Client: The target is an OmpA-like domain-containing protein from a Bacteroidales bacterium.

Target sequence: MDILTSNPNISIELSAHTDFVGNNQSNKVLSERRAQAVVDYLVSKGIARARLTSVGYGEEKPFVVDAVAAKKYPFLKENDILTEEFVSKLTPEQQEQANQINRRTEFRVLTTTYQ

Starting nanobody: QVQLVESGGGLVQAGDSLRLSCAASGRTSSILLVAWFRQAPGKEREFVAAIVVIIGYPYYADSVRGRFTISKDNAKNTVNLRMNSLKSEDTAIYYCAAHVGNSVRLTAEGPLDLYWGQGTQVTVSS

Computed backbone of the complex, before any changes:
């Protein structure tokens, strides 16, 4: 299960995201620090830094609801976007659930290919 | 198609340690993440720990952080959960689960899109 070591053309993008609590600039900085902490951990475990792309998006990339999330959270529909405006219209319990979804770390496998 | 088989459950005393294993078979190269969940009698299934297997990145629920350790064994194609300082509240059926695909999202409630194993019973007597 260690595909990164055996596949030199594969790298990992990791991104950190916040909810809308706080301001955009503070959330951008916070997410960048979180993403960097994950990179530093992985480098300390022997992953080459060149194989890792990290980015902190703050609140700038709100979650786009997919079929799985729509099934788990009945108040959400596929393709809803959990923007600040969308979340503000939810009940307080639903707002906390949406904020929790927006507060996420994503890992994506990247391949090096030419078109 | 991915198959997951849990092992290592049993009856232990409070304060003891136990090691669970999740053996994966089938198209295991497509597995991006392996997770452990647990379900106590009368409760909903809850997230315990996960590992992004290709990079070895661990992630824990707050209730087990510092007591449980998730790790992978590439030679055996297993993911292990070392559970230390067990409490009666840790009594549950423990499920291994896997996420297949090119991306995964981790929230406080763990990953969302999983294939499930059959479960292994852990009982902690006081």
């Amino acid at each position: 299960m260690d595909i990164l070591t055996s596949n030199p053309n594969i790298s990992i993008e990791l991104s950190a995201h916040t909810d809308f609590v706080g301001n955009n600039q503070s959330n951008k900085v916070l997410s960048e620090r979180r993403a960097q902490a994950v990179v530093d951990y992985l480098v300390s475990k022997g992953i080459a830094r060149a194989r890792l792309t990290s980015v902190g998006y703050g609140e700038e990339k709100p979650f786009v609801v997919d079929a799985v999330a729509a099934k788990k959270y009945p108040f959400l529909k596929e393709n809803d976007i959990l923007t600040e405006e969308f979340v503000s219209k939810l009940t307080p319990e639903q707002q906390e659930q949406a904020n929790q979804i927006n507060r996420r770390t994503e890992f994506r496998v990247l391949t090096t290919t030419y078109q | 198609q991915v198959q997951l088989v849990e092992s290592g459950g049993g009856l232990v005393q409070a304060g003891d340690s136990l090691r669970l294993s999740c053996a994966a078979s089938g198209r295991t190269s497509s597995i991006l993440l392996v997770a452990w969940f647990r379900q106590a009698p009368g409760k909903e299934r809850e997230f315990v720990a996960a590992i992004v297997v290709i990079i070895g990145y661990p992630y824990y629920a707050d209730s087990v952080r510092g007591r449980f350790t998730i790790s992978k064994d590439n030679a055996k194609n297993t993911v292990n959960l070392r559970m230390n300082s067990l409490k009666s509240e840790d009594t549950a059926i423990y499920y291994c689960a896997a996420h297949v695909g090119n991306s995964v999202r981790l929230t406080a409630e763990g990953p969302l899109d999983l294939y499930w194993g059959q479960g292994t019973q852990v009982t902690v007597s006081s």

Consultant: All structures and binding effects here are computed predictions, not measurements.

Client: Does Y57Q+R105V+D113Q in the nanobody improve or worsen binding?

Consultant: It greatly worsens predicted binding. In the parent, Y57 in CDR2 rests on target V38, Y41, L42 and F107. In CDR3, R105 forms a salt bridge with target D66, and D113 touches target V68. The variant cannot be placed reliably. Losing the aromatic ring is a plausible cause, but these mutations cannot be separated.

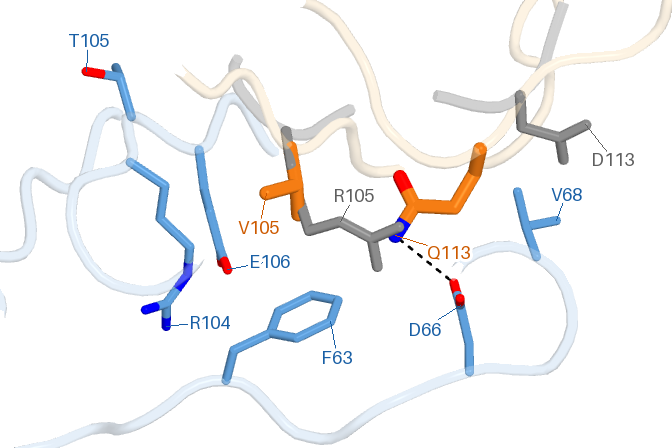
R105V and D113Q near target F63, D66 and V68, with old side chains gray, new ones orange and target residues blue. Here and below, any dashes link polar atoms that lie close in one sampled model; the description keeps to bonds found in a majority of the models.

Client: Is L32V+V53I+S103I+L106D worse at binding than the parent?

Consultant: Yes, it is predicted to be far worse, with no dependable pose. Binder L106 pairs its backbone with target T105 and lies against target F107, where burying an aspartate would probably be costly. The other mutations may contribute: binder V53 meets target M1, S103 meets target R108, and L32 grazes the surface.

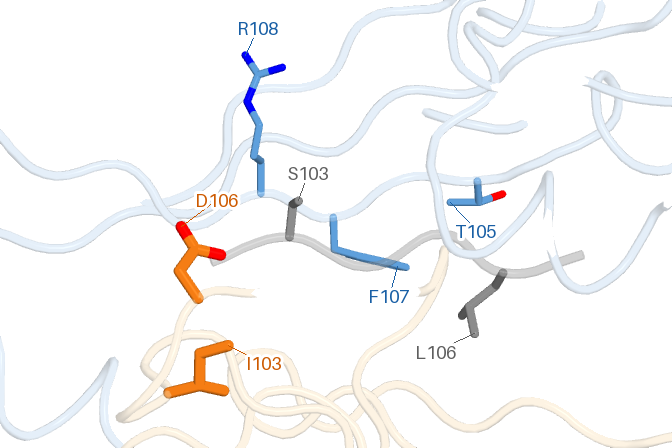
L106D and S103I, overlaid on the parent's pose, near target T105, F107 and R108.

Client: Judge T107N: does binding drop?

Consultant: No, predicted binding climbs, making this the new parent. The threonine only brushes the target. Asparagine hydrogen-bonds to the backbone of target Q100 and leans on target R104, suggesting that its amide reaches partners the shorter hydroxyl cannot.

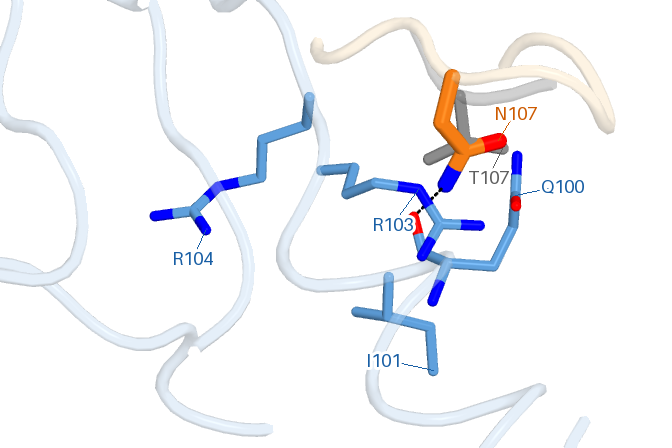
T107N beside target Q100, I101, R103 and R104.

Client: Briefly: G56S+S103R+R105Y+L112V and binding?

Consultant: A predicted improvement, so all four carry forward. Binder R103 gains a salt bridge to target E106, although it approaches the like-charged target R108. Y105 gives up the bridge to target D66 but still covers target F63 and E106. Position 112 shifts from target K72 to V68, while 56 remains peripheral. Binder N107 loses its bond to target Q100. The new charge pair and ring may outweigh these losses, though neither is tested alone.

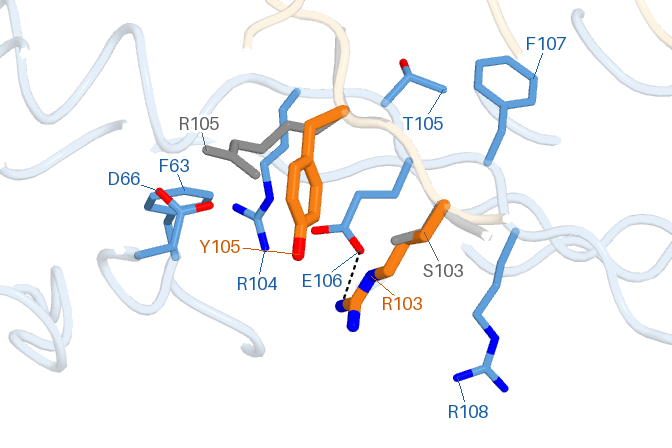
R105Y and S103R near target F63, D66, E106 and R108.

Client: Does I54L+N102P+V104S+L106M help or hurt?

Consultant: It hurts predicted binding badly, leaving no trustworthy pose. Binder N102, V104 and L106 pair backbone to backbone with target V109, F107 and T105, like an added sheet strand. Proline lacks a backbone NH and restricts the chain, so it may disrupt that pairing. The step also reshapes binder I54, which nestles among target I3, L4, I12 and V109.

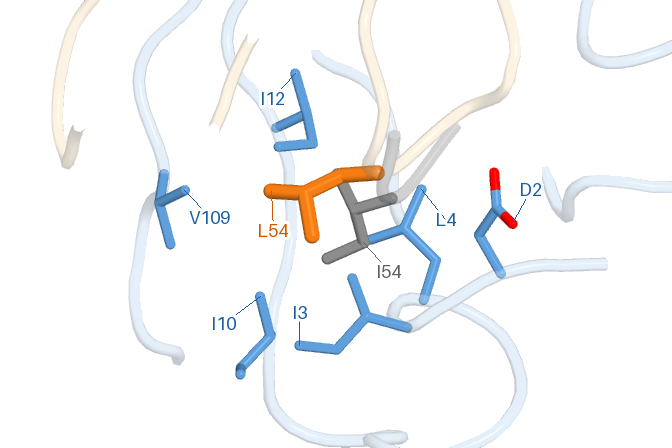
I54L among target I3, L4, I12 and V109.

Client: Is V52I+I55V+P111N a weaker binder than the parent?

Consultant: Yes, much weaker in the prediction. Binder 52 still meets target F107, 55 trades target I12 for L4, and 111 has no lasting contact either way. Elsewhere, I54 leaves target I12, Y57 leaves target F107 and Y105 leaves target F63, while CDR3 gains other contacts. This mixed picture does not clearly explain so large a fall.

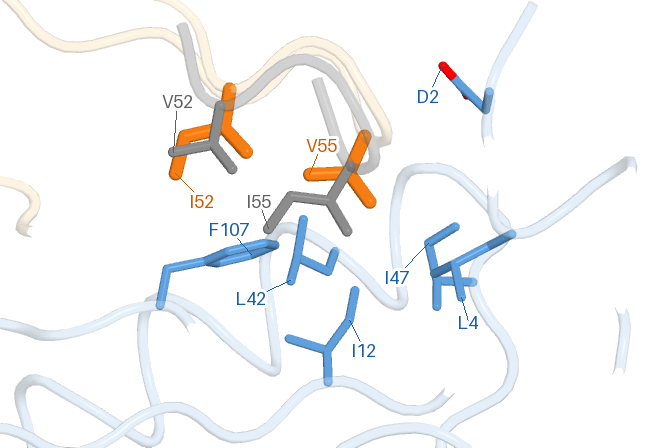
I55V and V52I near target L4, I12, L42 and F107.

Client: Judge V52I+I55V+D113E: does binding drop?

Consultant: Yes, predicted binding drops, so the parent stays. Binder I52 keeps target F107, but V55 loses target I47 and F107, and binder L106 also slips off that ring. E113 still touches target V68 while nearing the negative target D66. Looser hydrophobic packing or repulsion could be responsible.

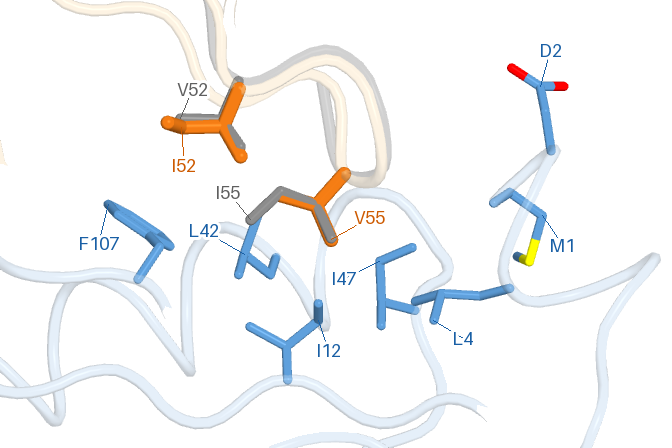
I55V and V52I beside target I12, L42, I47 and F107.

Client: Briefly: A108P+G110I?

Consultant: Modelled binding improves, and both are kept. Binder G110 has no stable contact, whereas isoleucine reaches target F63, I101 and R104, apparently filling unused space. Position 108 exchanges contact with target Q100 for a backbone hydrogen bond to target K72, and proline may also stiffen the loop. Either could help. Packing shifts elsewhere too, with binder L32 and I54 settling on target F107 as Y57 leaves it.

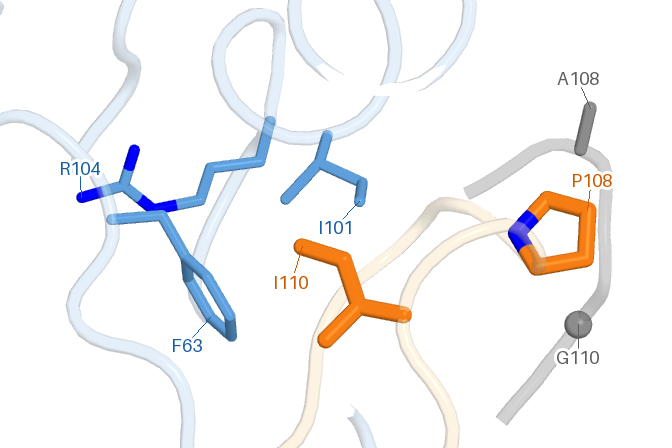
G110I and A108P near target F63, I101 and R104, with the old binder overlaid on the new pose.

Client: Can you tell me whether I54N+P111M+V112I improves or worsens binding?

Consultant: It is expected to worsen it sharply. Binder I54 sits against target I3, F107 and V109, but asparagine hardly engages, probably because a polar amide suits that greasy patch poorly. Binder P111 now lies on target V68, A69 and K72, of which methionine keeps only K72. Position 112 stays marginal, and binder P108 loses its hydrogen bond.

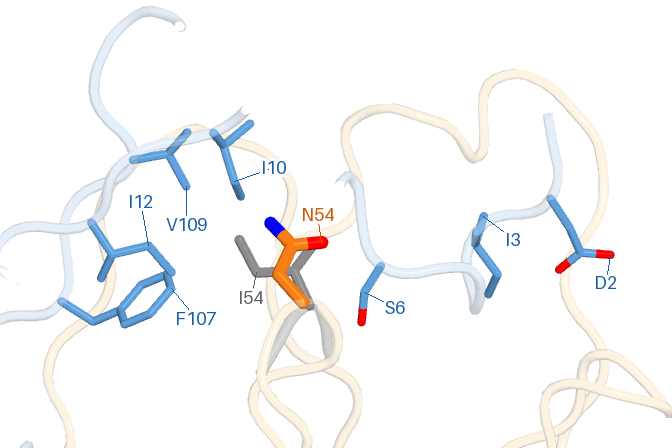
I54N near target I3, S6, I10, F107 and V109.

Client: Is I55V+Y105F+D113E worse than the parent?

Consultant: No, it is predicted to bind better and becomes the parent. Binder V55 releases target L4 but holds target L42, I47 and F107. F105 loses target F63 while keeping target R104 and E106, and the longer E113 sits more firmly on target V68. These contacts do not clearly explain the gain. I55V and D113E both appear in earlier losing steps, so their effects may depend on the surrounding sequence, or V52I may be the problem there.

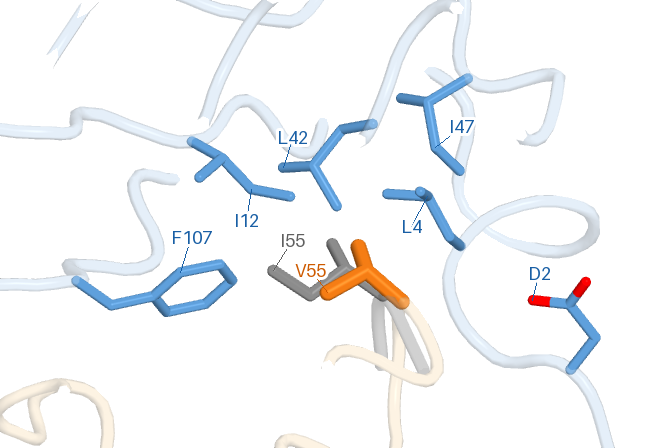
I55V among target L4, L42, I47 and F107.

Client: Judge I54V+Y57G: does binding fall?

Consultant: Yes, steeply, by prediction. Glycine removes the ring covering target V38, Y41 and L42, and the shorter V54 loses target I3. Binder V52 and V55 also shed contacts, suggesting that CDR2 packs as a unit. A new hydrogen bond from binder S56 to target Y41 does not compensate.

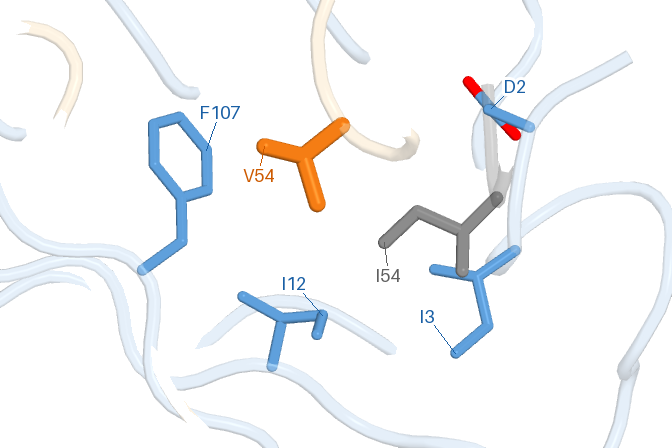
I54V near target I3, I12 and F107, with the old binder overlaid on the new pose.

Client: Briefly: E109D and binding?

Consultant: It impairs predicted binding, so glutamate stays. The charge and the backbone hydrogen bond to target Y73 survive, but contact with target Q100 disappears. Aspartate is one carbon shorter, so reach seems to matter. The decline comes despite a new salt bridge from binder R103 to target D66.

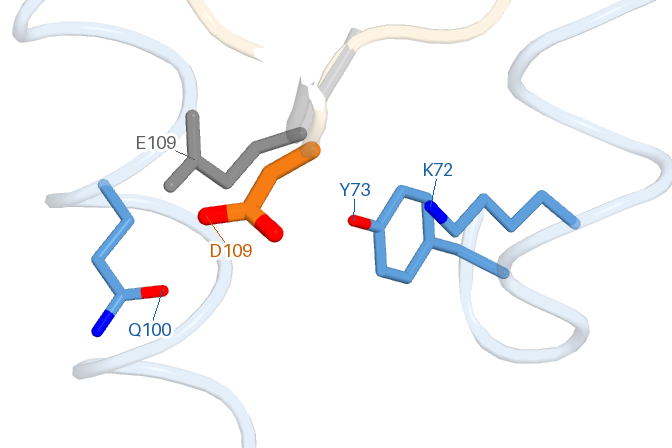
E109D beside target K72, Y73 and Q100.

Client: Does Y57D+F105Y+P111L improve or worsen binding?

Consultant: It worsens computed binding greatly. Binder D57 finds no steady partner where tyrosine covers a hydrophobic helix face, and neighbouring CDR2 contacts loosen. L111 only skims the target surface that proline fits closely. Y105 regains target F63, so the other two mutations are the likelier causes.

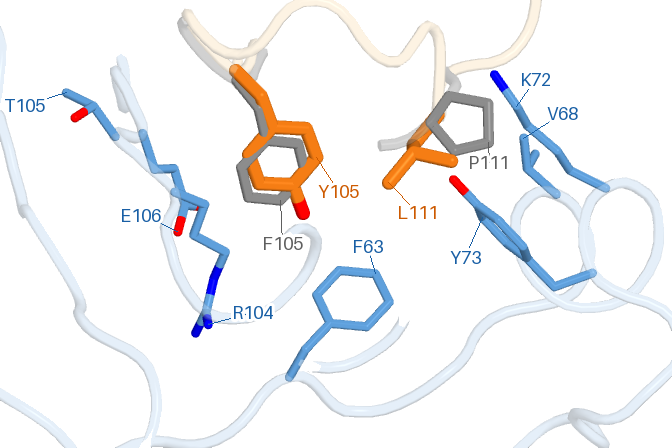
F105Y and P111L near target F63, V68, K72 and E106.

Client: Is V55I+N102L+E109D+P111S worse than the parent?

Consultant: Yes, far worse in the prediction, and no convincing pose emerges. E109D is already unfavorable alone. The step also replaces binder P111, which rests on target V68, A69 and K72, and N102, whose backbone pairs with target V109. Isoleucine at 55 serves in earlier parents, making it a less likely culprit.

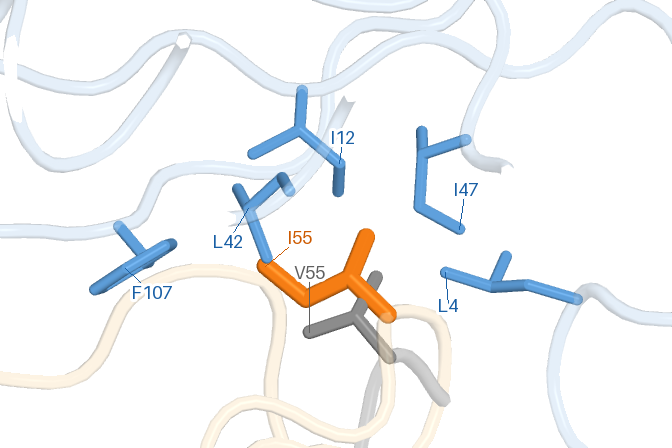
V55I among target L4, L42, I47 and F107.

Client: Judge V112T: does binding drop?

Consultant: No, predicted binding holds about steady, and the parent is retained. Both similarly shaped side chains only graze target V68, which probably explains the tolerance. Elsewhere, binder N107 gains a hydrogen bond to the backbone of target R103, while V104 loses its packing against target F107.

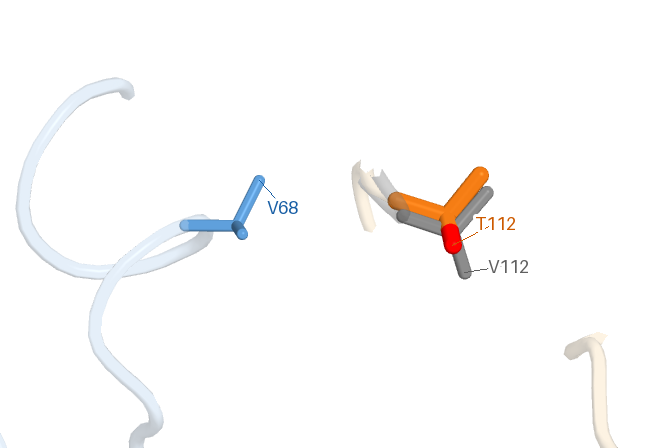
V112T beside target V68.

Client: Which design comes out best overall?

Consultant: The one carrying I55V+G56S+S103R+R105F+T107N+A108P+G110I+L112V+D113E. Its predicted binding is far better than the starting design's, with a confidently modelled interface.

Final sequence: QVQLVESGGGLVQAGDSLRLSCAASGRTSSILLVAWFRQAPGKEREFVAAIVVIVSYPYYADSVRGRFTISKDNAKNTVNLRMNSLKSEDTAIYYCAAHVGNRVFLNPEIPVELYWGQGTQVTVSS

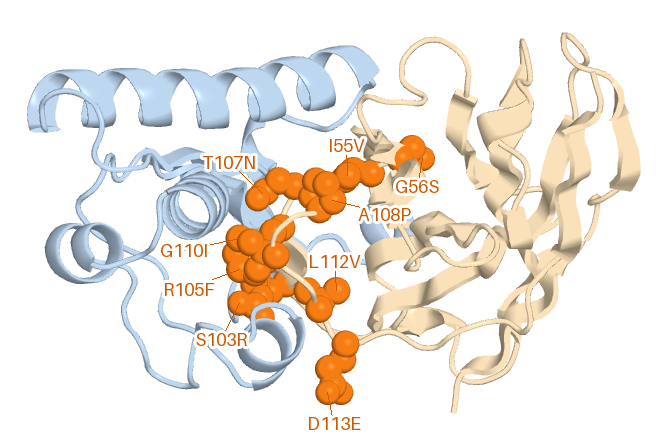
The final complex, with the target pale blue, the binder pale orange and side chains that differ from the start as orange spheres.

Client: What does this target want from a binder?

Consultant: The predictions favor a hydrophobic CDR2. Binder V52, I54 and V55 gather around target F107, joined by L32 from CDR1, while aromatic Y57 covers target V38, Y41 and L42.

In CDR3, they favor a strand whose backbone pairs through N102, V104 and L106 with target V109, F107 and T105. Between those positions, a long R103 and an aromatic 105 lie over target E106. Further along, they favor an amide at 107, prolines at 108 and 111, glutamate's reach at 109, and a hydrophobic 110 against target F63 and I101. Position 112 accepts valine or threonine.

They disfavor shortening 109, and combinations that put polar residues at 54 or 106, remove the ring at 57, introduce proline at 102 or replace P111. Only 107, 109 and 112 are tested singly, so the other preferences are inferences from contacts and grouped mutations.